# Substitutions in a minibinder against a DUF5082 protein

The starting design is an 89-residue minibinder that rests mainly through its first and third helices on its target, a DUF5082 domain-containing protein from Bacillaceae. All structures and changes in binding described here are computed, with none measured.

Target: MMFGWFKSETEKKRDDYYELYQRLQDAKSEHDKLVNEAEASYSSYISTVPNLSNFEIPSNDFDWKREELNSELLRYFDYEKNKRSAITQAASRAYQRYEYYKNLAIKEEQE

Starting design: MEKIVELALEMLKEGIIDDKLNFFDNTDGFKSLIDVLKVVAKNIDNPKVKEILEELLDIMKDAYDSSKENGEFVIDKKKIEKLIKKLNS

Here is the predicted structure of the unmutated complex.
């Protein structure tokens, strides 16, 4: 850990924002997996649930609850899709902060 | 997320007749619902609601397995009603 012994405050911030950027990229990757898994699962569910309402429903109450569930699932997955933009923007901001402190650390070494 | 768990429980309760879920024509649709709810479970922050959904998923997996082995979705309605009580408590 010879280099970590001599880190300036600017270099610590540089490294902290790079770590934050990496963690946000990992979170984005995990979120993309969730969204893709959700879209595939929901599409499969909707396409493989037969037209039960016409022939084989146990009651109108069942069909009503099924339709409400389907609607709430869609609403939730749409919400998760909209979060992608926020995670991407946060990662971009963290990278910009990293670059700022990287360049500042270079200047401080020259001074 | 609590609402999704509530609706899933209530839908299954309404569909269980004589400890069987007889309205699904194919196991793929039921399996797909299990898979969707697994995704939901990964994102529940409330530990009570998450536990209830995971218990529901265990019940649904057992029903799926019985459907694969015996052609019947066996689900104990009392177990579903117990989970509804937990959710509302």
């Amino acid at each position: 850990m010879m280099f970590g012994w001599f880190k300036s405050e600017t270099e610590k911030k540089r490294d902290d924002y790079y770590e934050l950027y990496q963690r946000l990229q990992d979170a984005k990757s995990e979120h993309d997996k969730l969204v893709n898994e959700a879209e595939a699962s929901y599409s499969s569910y909707i396409s493989t649930v037969p037209n039960l309402s016409n022939f084989e429903i146990p009651s109108n109450d069942f069909d009503w609850k099924r339709e409400e569930l389907n609607s709430e699932l869609l609403r939730y997955f749409d919400y998760e899709k909209n979060k992608r933009s926020a995670i991407t923007q946060a990662a971009s901001r963290a990278y910009q902060r990293y670059e700022y402190y990287k360049n500042l650390a270079i200047k401080e070494e020259q001074e | 997320m609590e609402k999704i768990v509530e609706l899933a429980l209530e839908m299954l309760k309404e569909g269980i007749i004589d400890d069987k879920l007889n309205f699904f024509d194919n196991t793929d649709g039921f399996k797909s619902l299990i898979d969707v709810l697994k995704v939901v479970a990964k994102n529940i922050d409330n530990p009570k609601v998450k536990e209830i959904l995971e218990e529901l998923l265990d019940i649904m997996k057992d029903a799926y397995d019985s459907s694969k082995e015996n052609g019947e979705f066996v689900i104990d309605k009392k177990k579903i009603e117990k989970l509804i009580k937990k959710l509302n408590s």

On the binder's first helix, I4, L7, A8 and M11 lie along the target stretch from F62 to Y76. On its third helix, L33 meets target Y45, V36 sits among target S41, Y42, L73 and F77, and V39 and V40 extend that patch. Each candidate is compared with the template, meaning the best design so far.

## M1V/N26S

M1V/N26S is predicted to weaken binding. In the template, these binder loop residues lie against target Y76 and graze T48, respectively. Both side chains get shorter, but the candidate has no reliable pose to show which matters.

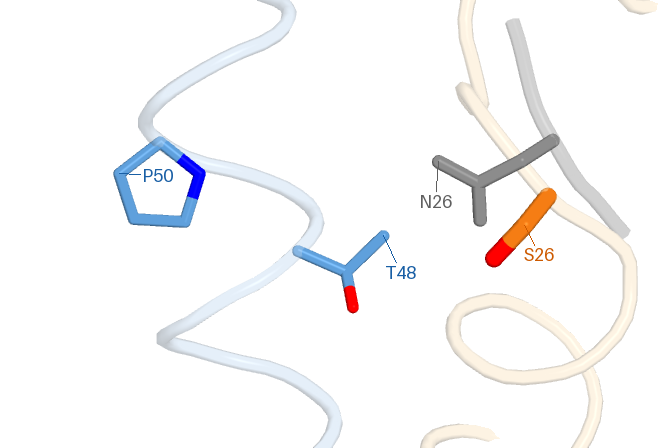
Binder N26S near target T48 and P50, with the old side chain gray, the new one orange and target residues blue. Each close-up shows one of several predicted models, with close polar atoms joined by dashes; a bond that most other predictions lack is treated as absent in the text.

## E10Q

E10Q is predicted to be neutral. This first-helix position leans on target K65 as either glutamate or glutamine, suggesting that its negative charge is dispensable. A salt bridge appears between binder K3 and target E72, with no net benefit.

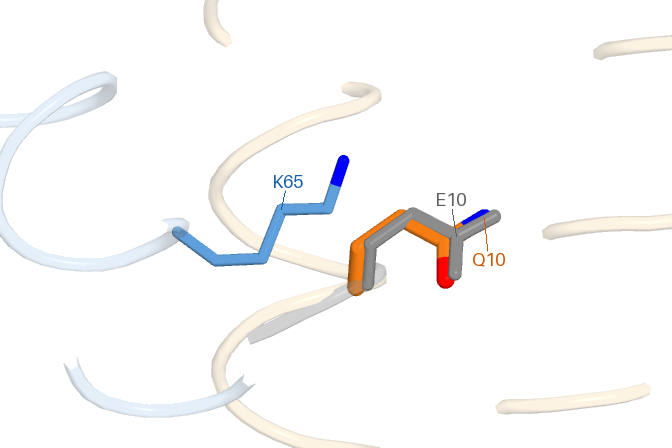
Binder E10Q beside target K65.

## K3E/E14A/S32G

K3E/E14A/S32G scores level with the template. In the first helix, A14 removes a negative charge near target D61 while still touching D61 and F62, but E3 loses contact with target E72. In the third, G32 gives up the hydrogen bond to target S44. Gains and losses may cancel.

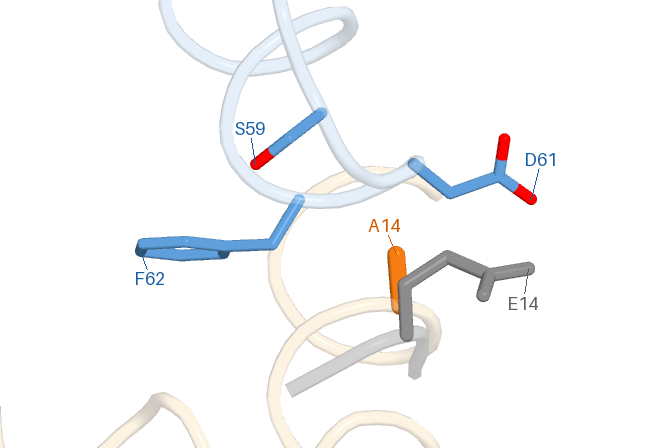
Binder E14A with target S59, D61 and F62.

## I4Y/L33W/D35N/N43L

I4Y/L33W/D35N/N43L is predicted to destabilize the complex severely, and no dependable pose emerges. Large rings replace binder I4, which lay on target E72, L73 and Y76, and L33, which lay on Y45. Leucine also cannot make N43's hydrogen bond to target Y76. Crowding is plausible, though no single cause is isolated.

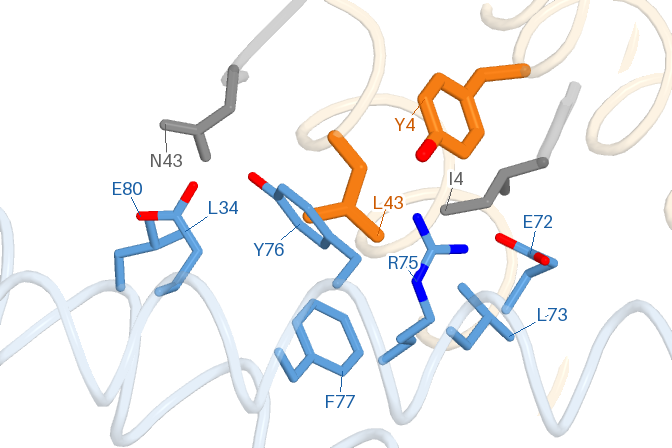
Binder I4Y/N43L laid onto the template's pose, near target L34, E72, L73, Y76 and E80.

## D35S

With D35S, predicted binding is essentially unchanged. Aspartate and serine at this third-helix position both just brush target S41, so it appears peripheral.

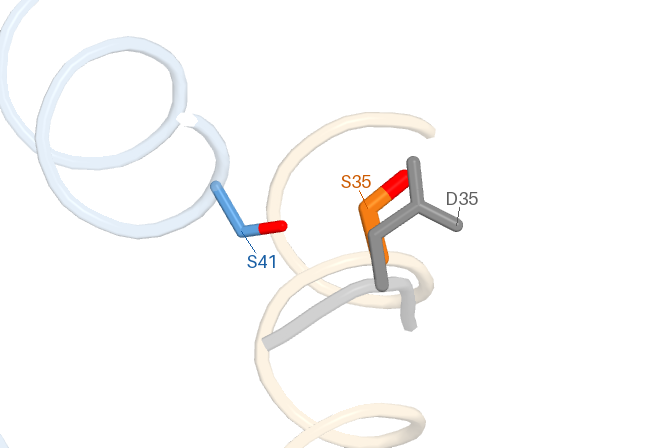
Binder D35S next to target S41.

## E14A/I17K/V36L/V40I

E14A/I17K/V36L/V40I is predicted to strengthen binding, and becomes the template. A14 again relieves the like-charge pairing with target D61, while K17 finds no stable partner. Binder L36 keeps target Y42 and L73 and trades S41 and F77 for A38, and I40 keeps Y76 but leaves F77. Binder K42 loses its salt bridge to target E37.

Slightly larger aliphatic side chains may fit this hydrophobic patch better, but the four substitutions share the credit.

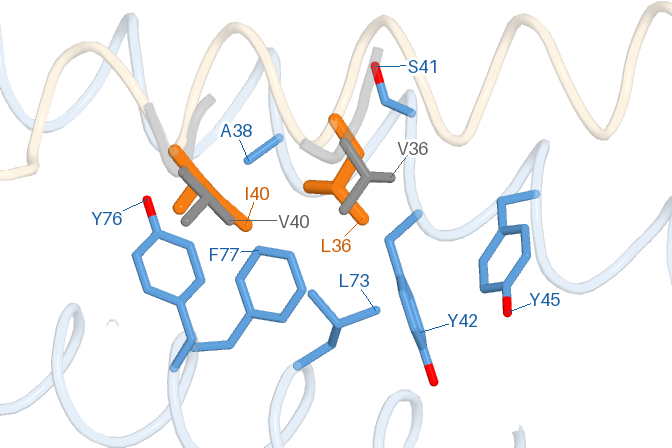
Binder V36L/V40I among target A38, Y42, L73, Y76 and F77.

## A14P/F24M/L36M

A14P/F24M/L36M ranks far worse, and its placement is uncertain. Proline may distort the first helix beside target D61 and F62. Flexible methionines replace both the second-helix ring that met target Y45 and V49 and the leucine nestled against A38, Y42 and L73. Any of these could contribute.

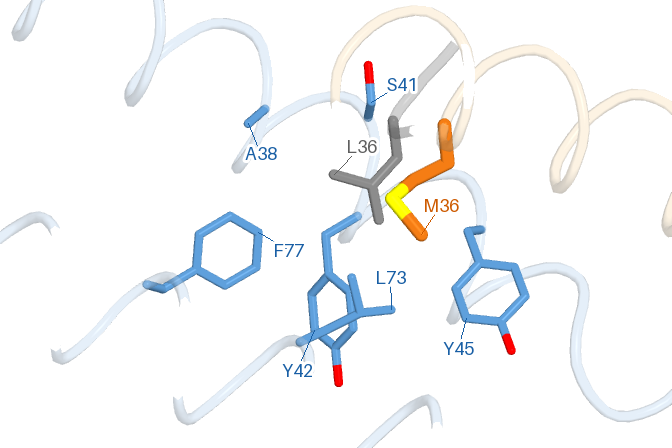
Binder L36M with target A38, Y42, L73 and F77.

## I4F/E10Q/N22F

I4F/E10Q/N22F scores below the template. Binder F4 touches target E72 and L73 as isoleucine did, Q10 stays on K65, and F22 in the second helix reaches P58. The contacts do not explain the drop, though E10Q's earlier neutrality points toward the phenylalanines.

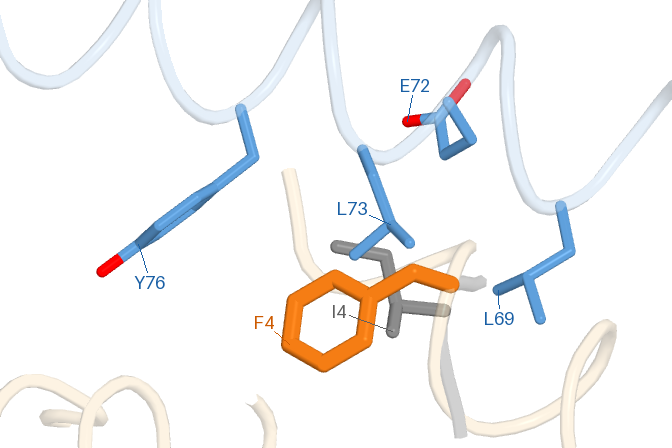
Binder I4F near target L69, E72, L73 and Y76.

## K3R

K3R is predicted to make little difference. Arginine keeps the first helix's contact with target E72 and adds a salt bridge. Exposed ion pairs compete with water, which may be why this one earns nothing.

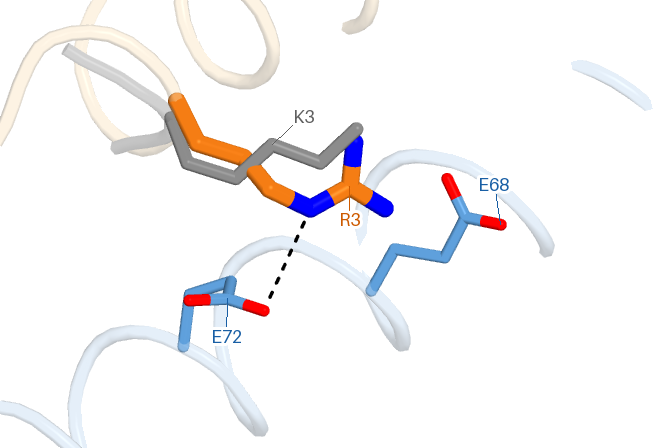
Binder K3R with target E68 and E72.

## M11L/A14E/S32A

M11L/A14E/S32A is predicted to be deleterious. Binder L11 retains target F62, K65 and R66 but falls short of L69, which methionine reached. E14 returns a negative charge to the vicinity of target D61, and A32 cannot hydrogen-bond to S44. Lost packing and repulsion are both reasonable suspects.

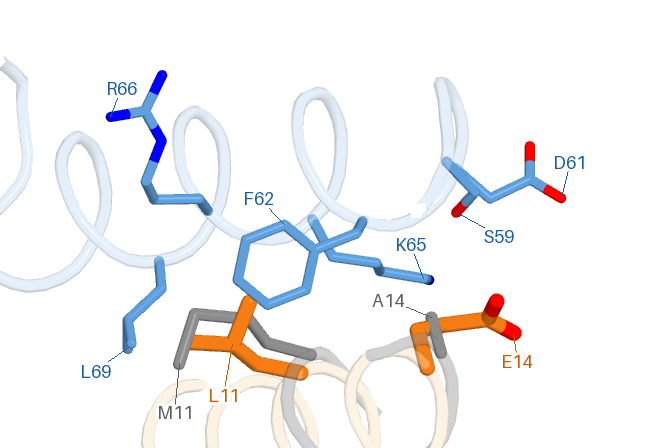
Binder M11L/A14E near target D61, F62, K65, R66 and L69.

## A14V/L36T

A14V/L36T ranks worse than the template. V14 keeps alanine's partners, target D61 and F62, although valine is less suited to a helix. T36 hydrogen-bonds to the target backbone at S41 and Y42 but loses A38 and L73. A small polar side chain probably serves this hydrophobic site poorly.

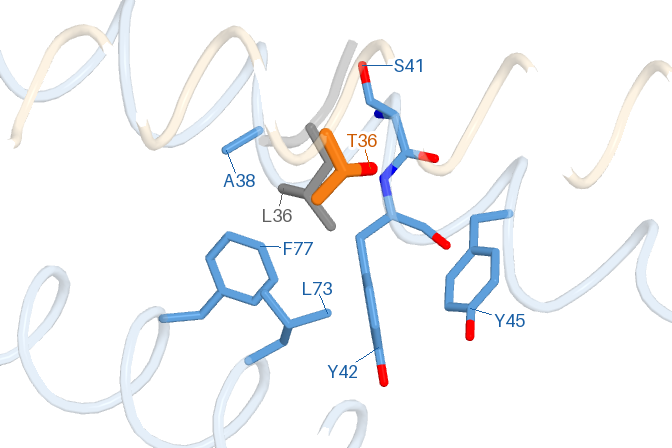
Binder L36T among target A38, S41, Y42 and L73.

## V39I

V39I is predicted to stabilize the complex and is carried forward. This third-helix residue shifts from target L34 and A38 to E37 and A38. As the only substitution, it owns the gain, perhaps because the extra carbon fits more snugly against the target helix.

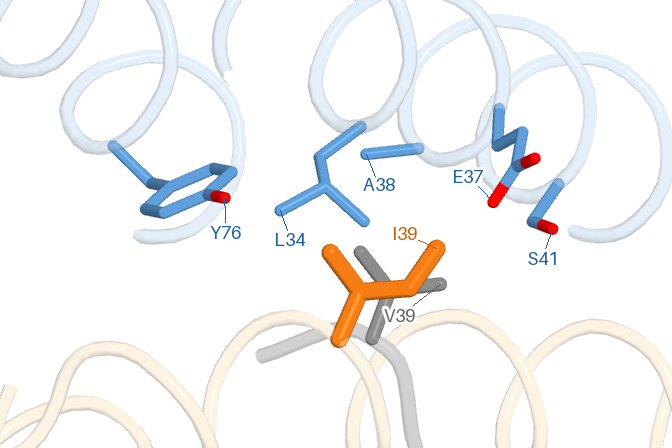
Binder V39I beside target L34, E37 and A38.

## S32H

Predicted binding weakens with S32H. Histidine still lies against target S44 and Y45 but drops serine's hydrogen bond to S44. Glycine also lacked that bond in a neutral candidate, so the ring's bulk may be the greater problem.

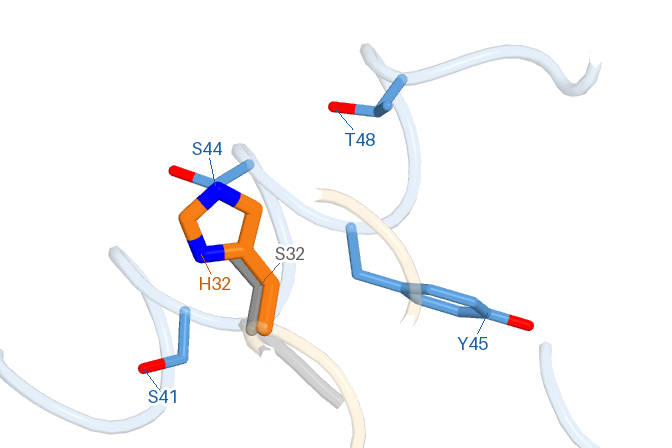
Binder S32H facing target S44 and Y45.

## L7A/D28E

L7A/D28E scores above the template and replaces it. In the first helix, A7 retains target L69 while releasing E68 and E72. In the third, E28 has no lasting contact where aspartate skimmed target S44. Binder L33 gains target L69, and I4 swaps L73 for Y76. Trimming leucine may let the helices settle differently, although its effect cannot be separated from D28E's.

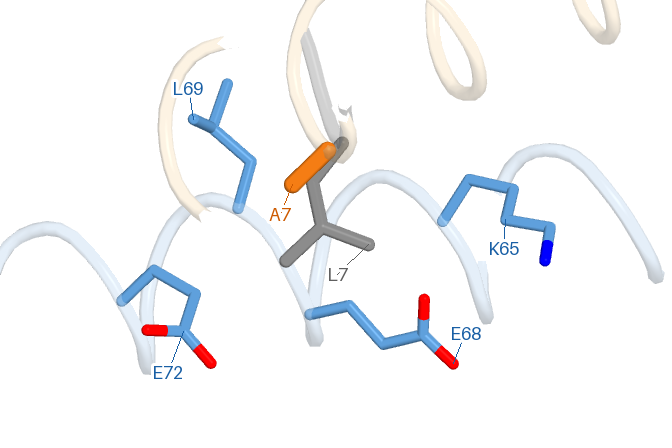
Binder L7A with target E68, L69 and E72.

## A8P/S32G/K42E

A8P/S32G/K42E is predicted to be beneficial, and all three enter the template. Binder P8 stays on target L69, G32 only skims S41, S44 and Y45, and E42 grazes L34 as lysine did.

Other shifts happen elsewhere. Binder K17 forms a salt bridge with target D61, D18 hydrogen-bonds to its backbone, and I4 regains L73, while M1, I4 and N43 lose target Y76. Proline and glycine usually destabilize helices, so the gain is unexpected and may reflect a reseating of the binder.

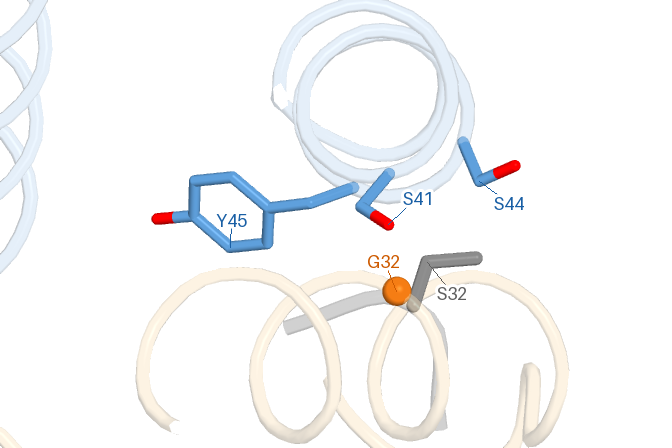
Binder S32G near target S41, S44 and Y45.

## G15E/L33I/E42A

G15E/L33I/E42A is predicted to weaken binding sharply, leaving no trustworthy pose. Glutamate adds bulk and charge where binder G15 just reached target F62. Isoleucine's branching near the backbone may disturb L33's fit against target Y45 and L69. Position 42 had little contact to lose, making it a less likely cause.

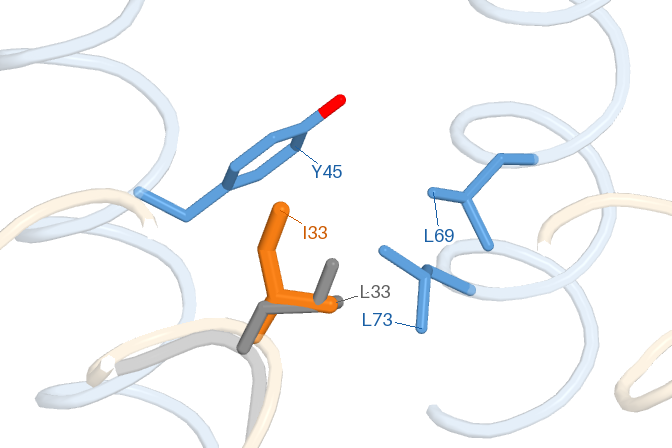
Binder L33I with target Y45, L69 and L73.

## K3S/E10D/G29A

K3S/E10D/G29A ranks below the template. Binder S3 hydrogen-bonds to target E72, and D10 remains on K65. A29 in the third helix presses on target Y45, which glycine only grazed, while binder F23 and N26 lose target T48. The added methyl may hold this region apart.

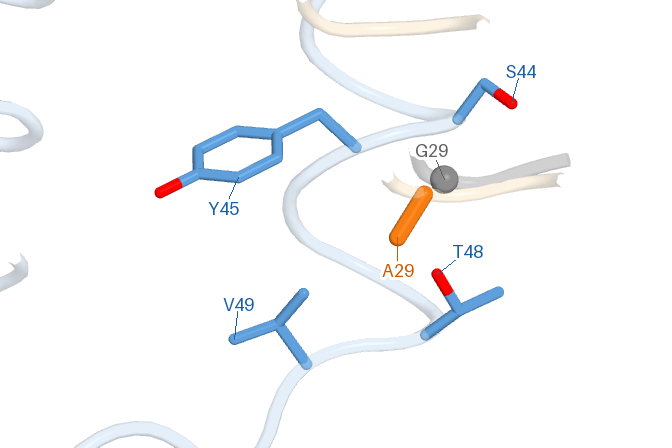
Binder G29A near target S44, Y45, T48 and V49.

## M11W/G15L/L36Y

M11W/G15L/L36Y scores far below the template, with no convincing binding geometry. All three side chains grow: at binder M11 between target F62 and L69, at G15 beside F62, and at L36 against A38, Y42 and L73. Overpacking is a likely explanation, though the site responsible is unknown.

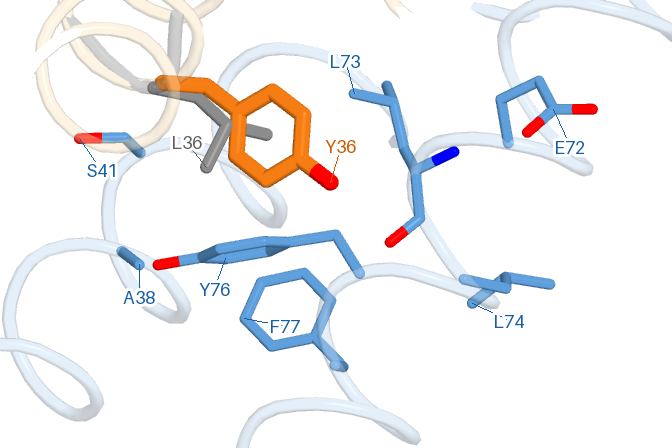
Binder L36Y laid onto the template's pose, among target A38, S41, L73 and F77.

## What this target wants

The best design is the template reached with A8P/S32G/K42E. It carries L7A/A8P/E14A/I17K/D28E/S32G/V36L/V39I/V40I/K42E, ranks far better than the start and has a confidently predicted interface.

Final design: MEKIVEAPLEMLKAGIKDDKLNFFDNTEGFKGLIDLLKIIAENIDNPKVKEILEELLDIMKDAYDSSKENGEFVIDKKKIEKLIKKLNS

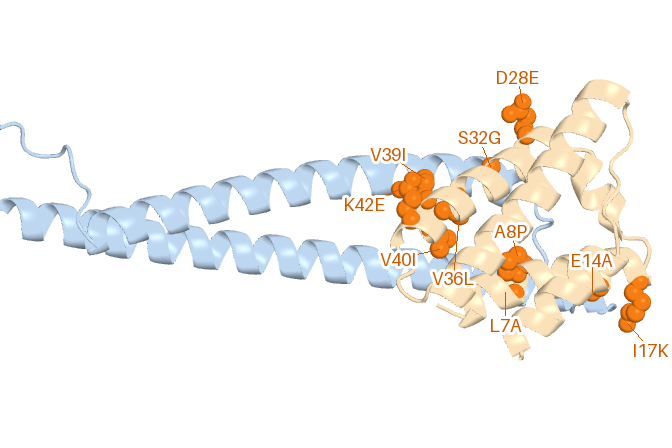
The final complex, with the target pale blue, the binder pale orange and side chains that differ from the start as orange spheres.

The predictions favor medium-sized hydrophobic side chains at the center. Binder M11 spans target F62 to L69, I4 meets L73, L33 joins Y45 and L69, and L36 sits against A38, Y42 and L73. I39 and I40 cover target A38 and Y76, with V39I the only gain traced to one substitution. From the second helix, binder F23 reaches target Y45, T48, V49, F62 and R66, and F24 adds to the packing on F62.

Small residues appear to suit the close approaches: alanine at binder positions 7 and 14, and glycine at 15, 29 and 32. Near target D61, the favored design has an uncharged position 14 and a lysine at 17. At the edges, K3R, E10Q and D35S each leave predicted binding about the same.

The predictions argue against histidine at binder position 32. They also disfavor aromatic rings at 4, 11, 33 and 36, threonine or methionine at 36, and proline at 14, although each of those was tried only alongside other substitutions.